# Substitution analysis of a minibinder against a Planctomycetota putative thioesterase domain

The target is a putative thioesterase domain-containing protein from Planctomycetota.

Target sequence: MHAAALLELQQTLQSEMPICTPMGIRPISWDGCQLAMEMPLAPNRNHQYSAFAGSINALLTIVGWGTVFLLLHHEGRTGNVVIRRSQIRYLRPVRDEMIIARGLPIDPSGLEFFYEFLRSKGHSKIDIATEIADADGPLASFQGSYVVQKK

Starting minibinder sequence: QQIDVSGMTEEEIKEQAEILKEIILAAGFKRPKVKRLAKVALKWAEEDPEDADALAYAIWEFLSSLEQ

The predicted pose of the binder on its target:
Amino acid sequence: MHAAALLELQQTLQSEMPICTPMGIRPISWDGCQLAMEMPLAPNRNHQYSAFAGSINALLTIVGWGTVFLLLHHEGRTGNVVIRRSQIRYLRPVRDEMIIARGLPIDPSGLEFFYEFLRSKGHSKIDIATEIADADGPLASFQGSYVVQKK
Amino acid sequence: QQIDVSGMTEEEIKEQAEILKEIILAAGFKRPKVKRLAKVALKWAEEDPEDADALAYAIWEFLSSLEQ
């Protein structure tokens, strides 16, 4: 069930966000609540051999986008998922050869609104937080506001 | 139809978002579920005033239908 949804996300990213291919961005796990994705450092490095800020932003944005895609998939729906606003903080250099980003737990009222409004009106809106972190805390943190538009 | 969809200034957009907030507060929703969902809409009006304006009617209609 989750594995099939994750495969559909991977296929959709490849077709709808072709930049994911040269960046190496791909989903690695989904437990019904939190999405994890990976991105290799090498094609995304800066001259100091840490991750380029633009690539970090893309990865964190796409984890949020993918989370909304999977929430729609849970409802048996599709829709145009678009980010409307985001905030990002670059806290510490990201130097792992494989960079892992994760969605954070969603505010329960926000999730309730998302599904109820979606069921009632066929479009919706939700805030998603994502991050890259290690044992000492976040290296980059992100919050995005995503809308689902009818096709 | 004009291509400039922003025919409103930033001030006008914020005024429209305040109108949505006033409508939601004036409605006086009583059911706990509707109050929780109204809070999400109030947050949207504050943080994303352009979205609040575009969605105002749909949000009000949705909350009102749940209240009944």

All structures are computed models of the binder with its target, and the binding outcomes drawn from them are predictions, not measurements.

## 1. F62L

F62, in helix 3 of the binder, rests against target residues F113, E116, F117 and S120. Replacing it with leucine is predicted to be very harmful, and the starting design remains the parent. The candidate has no reliably modeled position on the target. Leucine is still hydrophobic, so this site probably depends on the breadth of an aromatic ring to cover the target's phenylalanines.

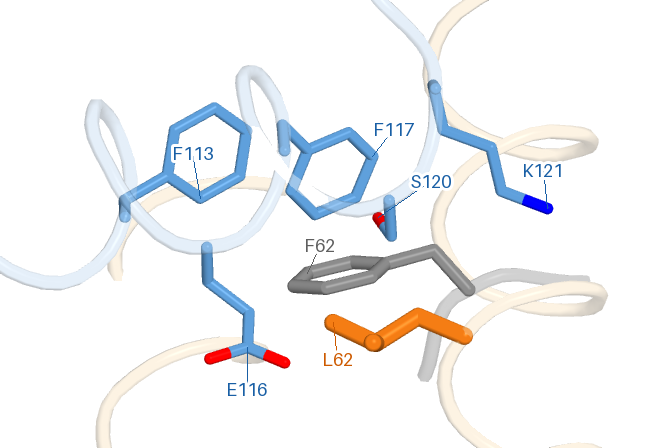
The F62L site, with the old side chain in gray, the new one in orange, and target residues F113, E116, F117, S120 and K121 in blue. Each close-up shows one of several predicted models, with close polar atoms joined by dashes; the description keeps to bonds found in a majority of the models.

## 2. L37S+V40R

Both substitutions lie in binder helix 2, where L37 contacts target E112 and F113, and V40 contacts target S109 and F113. The pair is computed to be highly unfavorable and is not kept. No well-defined complex emerges. Losing nonpolar cover over target F113 is a plausible cause, as is crowding by the long arginine, but this candidate cannot separate them.

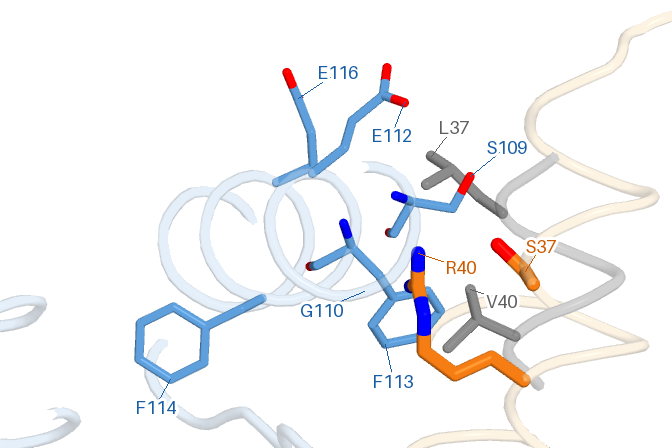
L37S+V40R laid onto the parent's pose, with target S109, G110, E112, F113, F114 and E116.

## 3. A41I+I59K

Binder A41, in helix 2, only grazes target F113, while binder I59, in helix 3, lies against target F117. By the model, the candidate is far less likely to bind than the parent, and it is set aside. Its placement on the target is uncertain. Lysine may bring a charge into a nonpolar contact, and isoleucine may overfill the space around the alanine; either could account for the result.

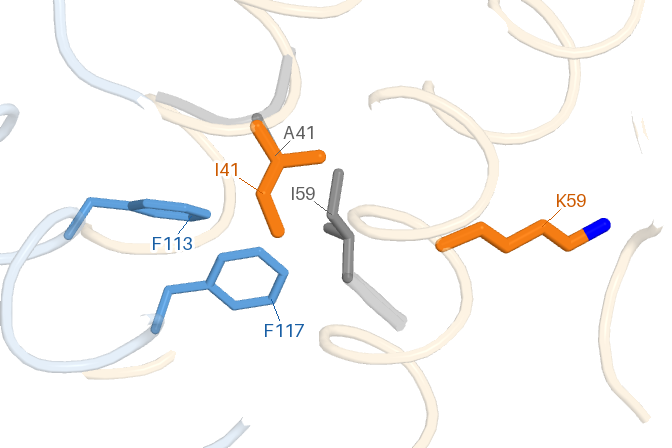
A41I+I59K superimposed on the parent's pose, beside target F113 and F117.

## 4. L37I

Binder L37, which touches target E112 and F113, is exchanged for its isomer. The substitution is predicted to be deleterious, so leucine stays. I37 retains these contacts and also reaches target E116. Elsewhere, binder V40 gains contact with target G110, and binder D51 stops packing against target R84. The contacts do not clearly explain the decline, although a β-branched residue generally suits a helix less well than leucine.

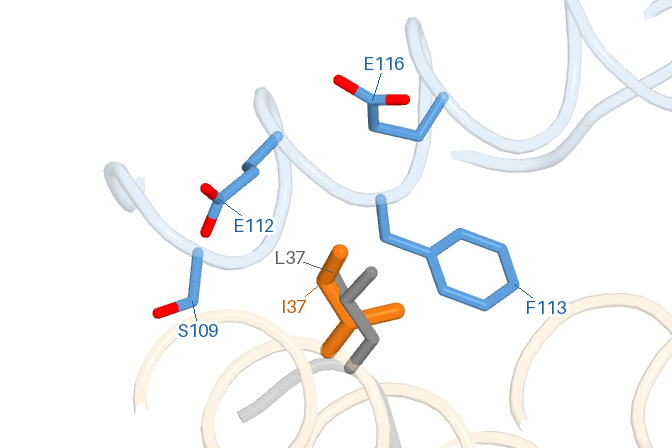
L37I with target S109, E112, F113 and E116.

## 5. K43G+E61H

In the parent, K43 of helix 2 forms a salt bridge with target D127, and E61 of helix 3 lies along target K121 and pairs with its charge. The combined change is computed to be strongly unfavorable and is dropped. The model finds no dependable binding arrangement. Each substitution removes a complementary charge, and glycine may also loosen the helix, but their separate effects are unknown.

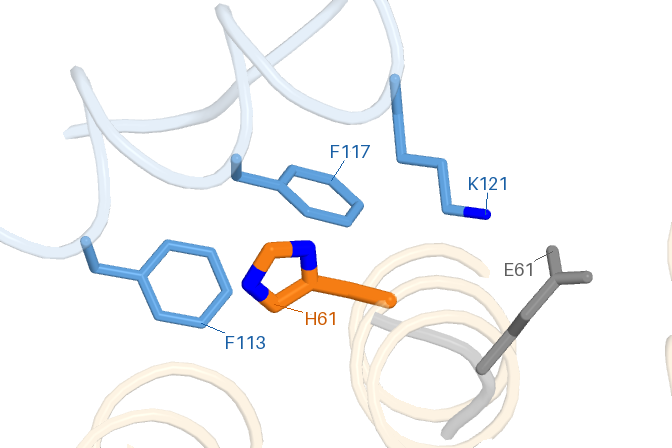
E61H, with the candidate laid onto the parent's pose, near target F113, F117 and K121.

## 6. K33Q

Binder K33, in helix 2, leans on target E116 and forms a salt bridge with it. Glutamine here is predicted to be severely deleterious, and the parent is retained. The candidate cannot be placed with confidence. Because glutamine is polar and fairly long but uncharged, the result suggests that a positive charge matters opposite this acidic part of the target helix.

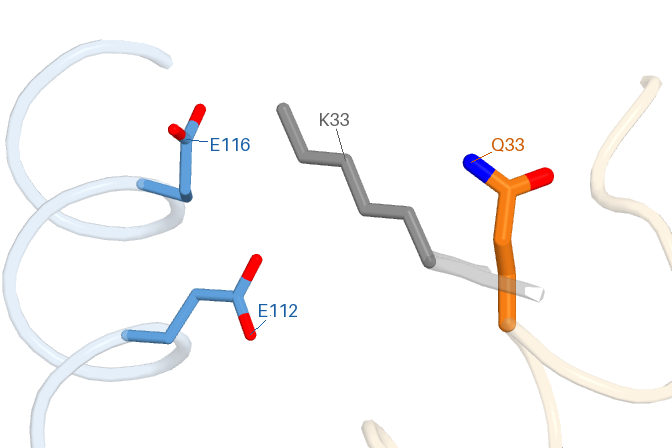
K33Q overlaid on the parent's pose, with target E112 and E116.

## 7. R36Y+W44D

Within binder helix 2, R36 makes a salt bridge to target E112, and W44 sits against target F113 and K125. Substituting both makes binding much less likely, by the model, and neither change is carried forward. The bound geometry is unresolved. Tyrosine cannot supply the arginine's charge, and aspartate offers little of the tryptophan's nonpolar surface, so either loss or both may be responsible.

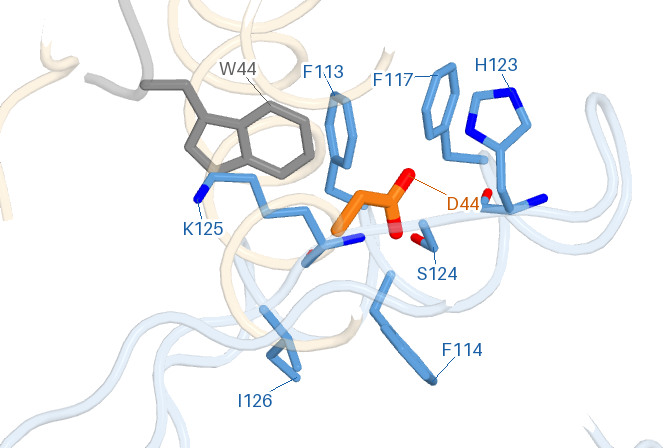
W44D, with the candidate placed on the parent's pose, among target residues including F113, F117, H123 and K125.

## 8. L37Y

Tyrosine replaces binder L37 next to target E112 and F113. The computed effect is very unfavorable, and the parent keeps its leucine. No convincing complex is obtained. Together with L37I, this points to a site that is sensitive to shape, where a large ring bearing a hydroxyl may not fit.

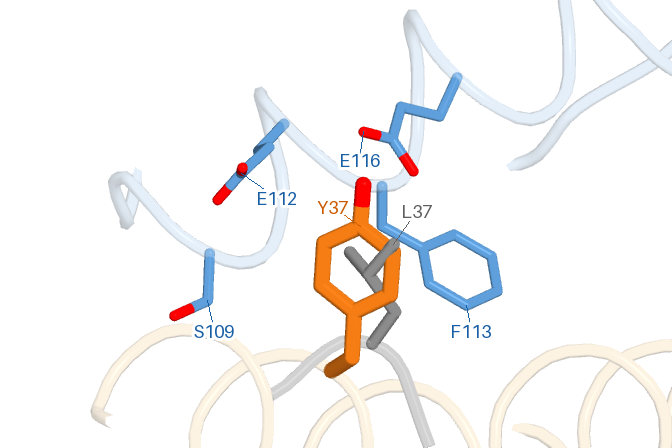
L37Y beside target S109, E112, F113 and E116.

## 9. W44L

Binder W44, in contact with target F113 and K125, is changed on its own to leucine. This is predicted to be highly harmful and is not adopted. The model again fails to settle on a binding mode. Hydrophobic character alone appears insufficient here, perhaps because it takes the broad indole ring to reach from the target's helix to its strand.

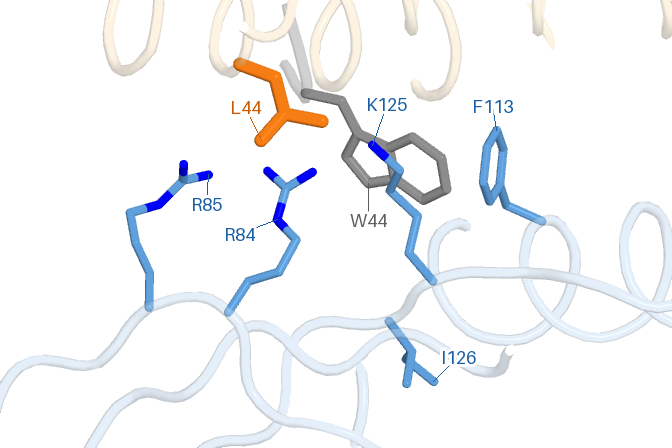
W44L with target R84, R85, F113, K125 and I126.

## 10. A58D

Binder A58, in helix 3, touches target F117. Aspartate at this position is predicted to be strongly beneficial, and the candidate becomes the parent.

D58 keeps the contact with target F117, extends to target K121 and H123, and forms a hydrogen bond with the histidine. Binder L55 also comes to rest on target H123, while binder D48 loses its hydrogen bond to target S145. The likely explanation is that position 58 lies where the aromatic patch meets a polar, basic rim, which a short acidic side chain can engage and alanine cannot.

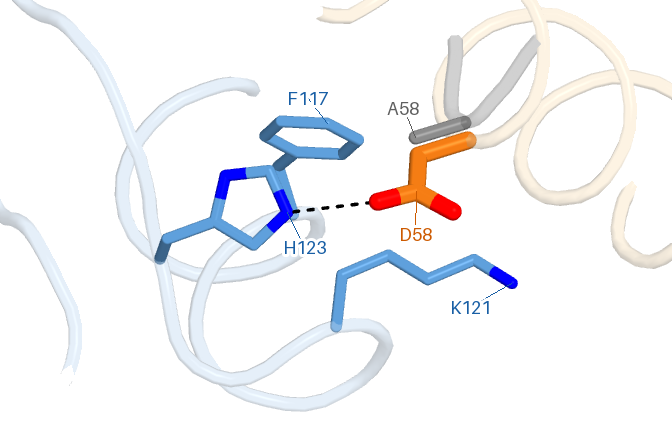
A58D with target F117, K121 and H123.

## 11. Y57L+W60L

Y57 and W60 are aromatic residues of binder helix 3, and neither has a persistent contact with the target. Changing both to leucine is computed to be favorable, so they join A58D in the parent. The leucines make no steady contact either, although the hydrogen bond from binder D48 to target S145 returns. Direct contacts thus explain little. An effect on the stability or packing of the helix is possible, and it cannot be assigned to either substitution alone.

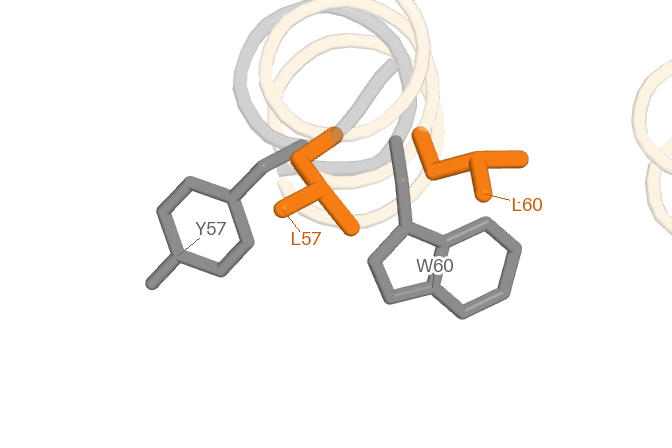
Y57L+W60L, with no target residue near enough to be drawn.

## 12. L55N

In the current parent, L55 of helix 3 lies against target H123. Asparagine is predicted to be helpful and is carried forward with A58D and Y57L+W60L. N55 only brushes the histidine. Binder V40 gains contact with target G110, while binder D48 no longer packs against target K125, nor binder D51 against target R84 and K125. These changes, mostly losses, offer no clear reason for the improvement; the binder may simply sit a little differently.

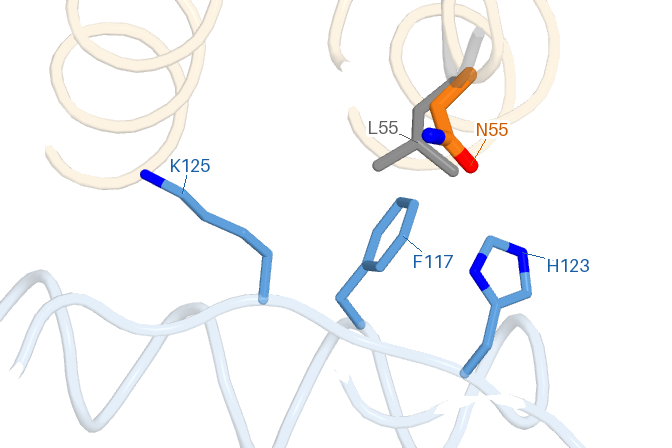
L55N near target F117, H123 and K125.

## 13. E61F

Binder E61, which forms a salt bridge with target K121, is replaced by phenylalanine. By the model, this candidate is much less likely to bind, and the glutamate is kept. F61 makes only glancing contact with the lysine. The salt bridges from binder D58 to target K121 and from binder E47 to target R85 also disappear. An acidic residue seems to be preferred at position 61, which is consistent with the outcome of K43G+E61H.

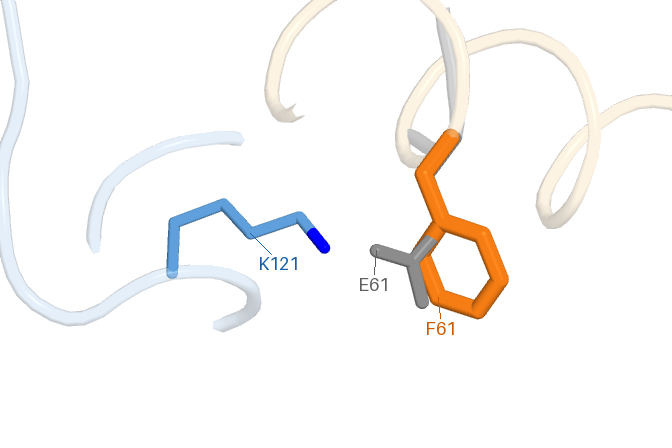
E61F next to target K121.

## 14. L37S

Serine replaces binder L37, this time without V40R, in a parent where the leucine still contacts target E112 and F113. The change is predicted to be harmful and is discarded. S37 scarcely reaches target F113 and E116, and binder K33 loses its packing against target E116. Serine is probably too small and polar to fill the site. Among the side chains tried here, leucine appears to have the most suitable size and shape.

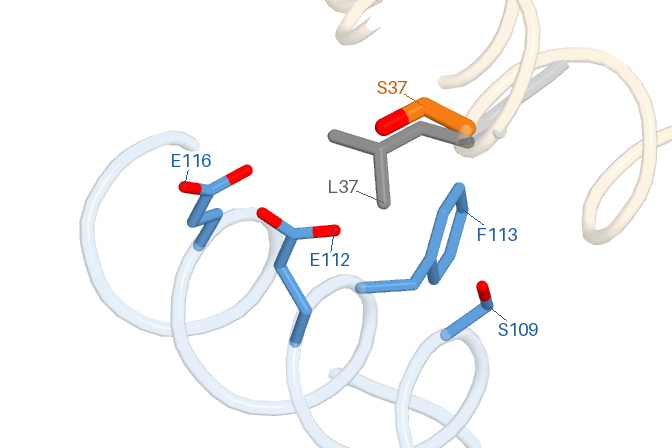
L37S with target S109, E112, F113 and E116.

## 15. D58P

The parent's D58 contacts target F117 and K121, with a salt bridge to that lysine and a hydrogen bond to target H123. Proline is computed to be unfavorable, leaving the parent unchanged. P58 still touches target F117 and K121 but makes neither polar interaction. Packing is also lost between binder V40 and target G110, and between binder D48 and target R85. The result supports a role for the carboxylate, though proline may additionally distort helix 3.

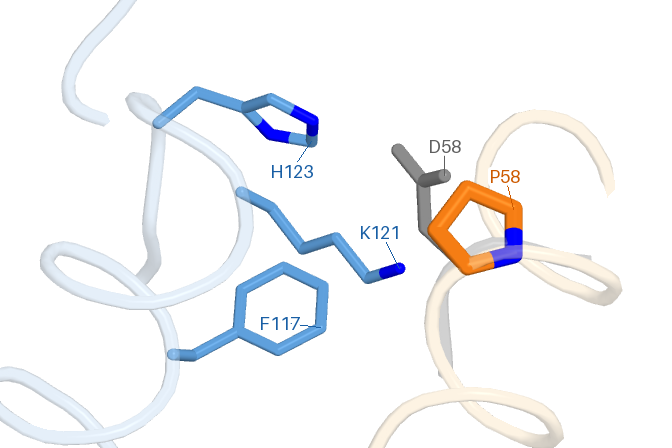
D58P beside target F117, K121 and H123.

## 16. Q1N+L25K

Q1 is in the loop at the binder's N terminus and L25 is in its helix 1; neither consistently touches the target. The pair is predicted to be roughly neutral, and the parent stands. N1 and K25 likewise form no lasting target contacts, which probably explains why so little changes.

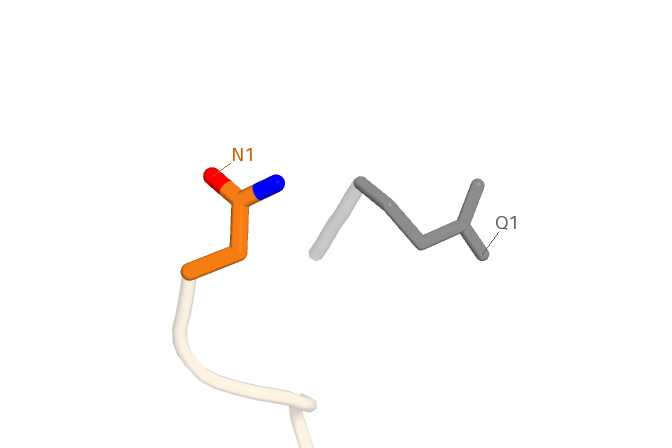
Q1N, with the parent laid onto the candidate's pose and no target residue close enough to show.

## Best design and interface preferences

The best design in the series is candidate 12, which carries L55N+Y57L+A58D+W60L. By the model, it is far more likely to bind than the starting design, and its interface is predicted with confidence.

Final sequence: QQIDVSGMTEEEIKEQAEILKEIILAAGFKRPKVKRLAKVALKWAEEDPEDADANALDILEFLSSLEQ

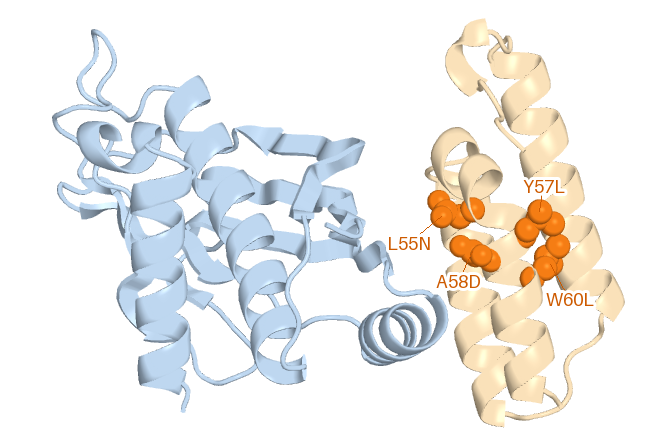
The whole final complex, with the target in pale blue, the binder in pale orange, and side chains that differ from the start as orange spheres.

The predictions favor a binder that covers target F113 and F117 with closely fitted nonpolar side chains from helices 2 and 3. Binder W44 and F62 are favored as large aromatics, and leucine is a poor replacement for either. Position 37 prefers leucine to isoleucine, tyrosine or serine. Binder V40 and I59 complete this surface; charged residues there fare badly, although they are tested only alongside other substitutions.

Around that core, the predictions favor complementary charges. The clearest cases are binder K33 opposite target E116, binder E61 opposite target K121, and binder D58, which engages both target K121 and H123. The modeled interface also pairs binder R36 with target E112, binder K43 with target D127, binder E47 with target R85, and binder D48 with target R85 and K125, though no candidate isolates their contributions.

At positions with little or no target contact, the model prefers asparagine at binder position 55 and leucines at 57 and 60 taken together, for reasons the contacts leave open. The changes it disfavors are shrinking the central aromatics, reshaping the side chain at position 37, placing proline at position 58, and removing the charges that face target E116 and K121.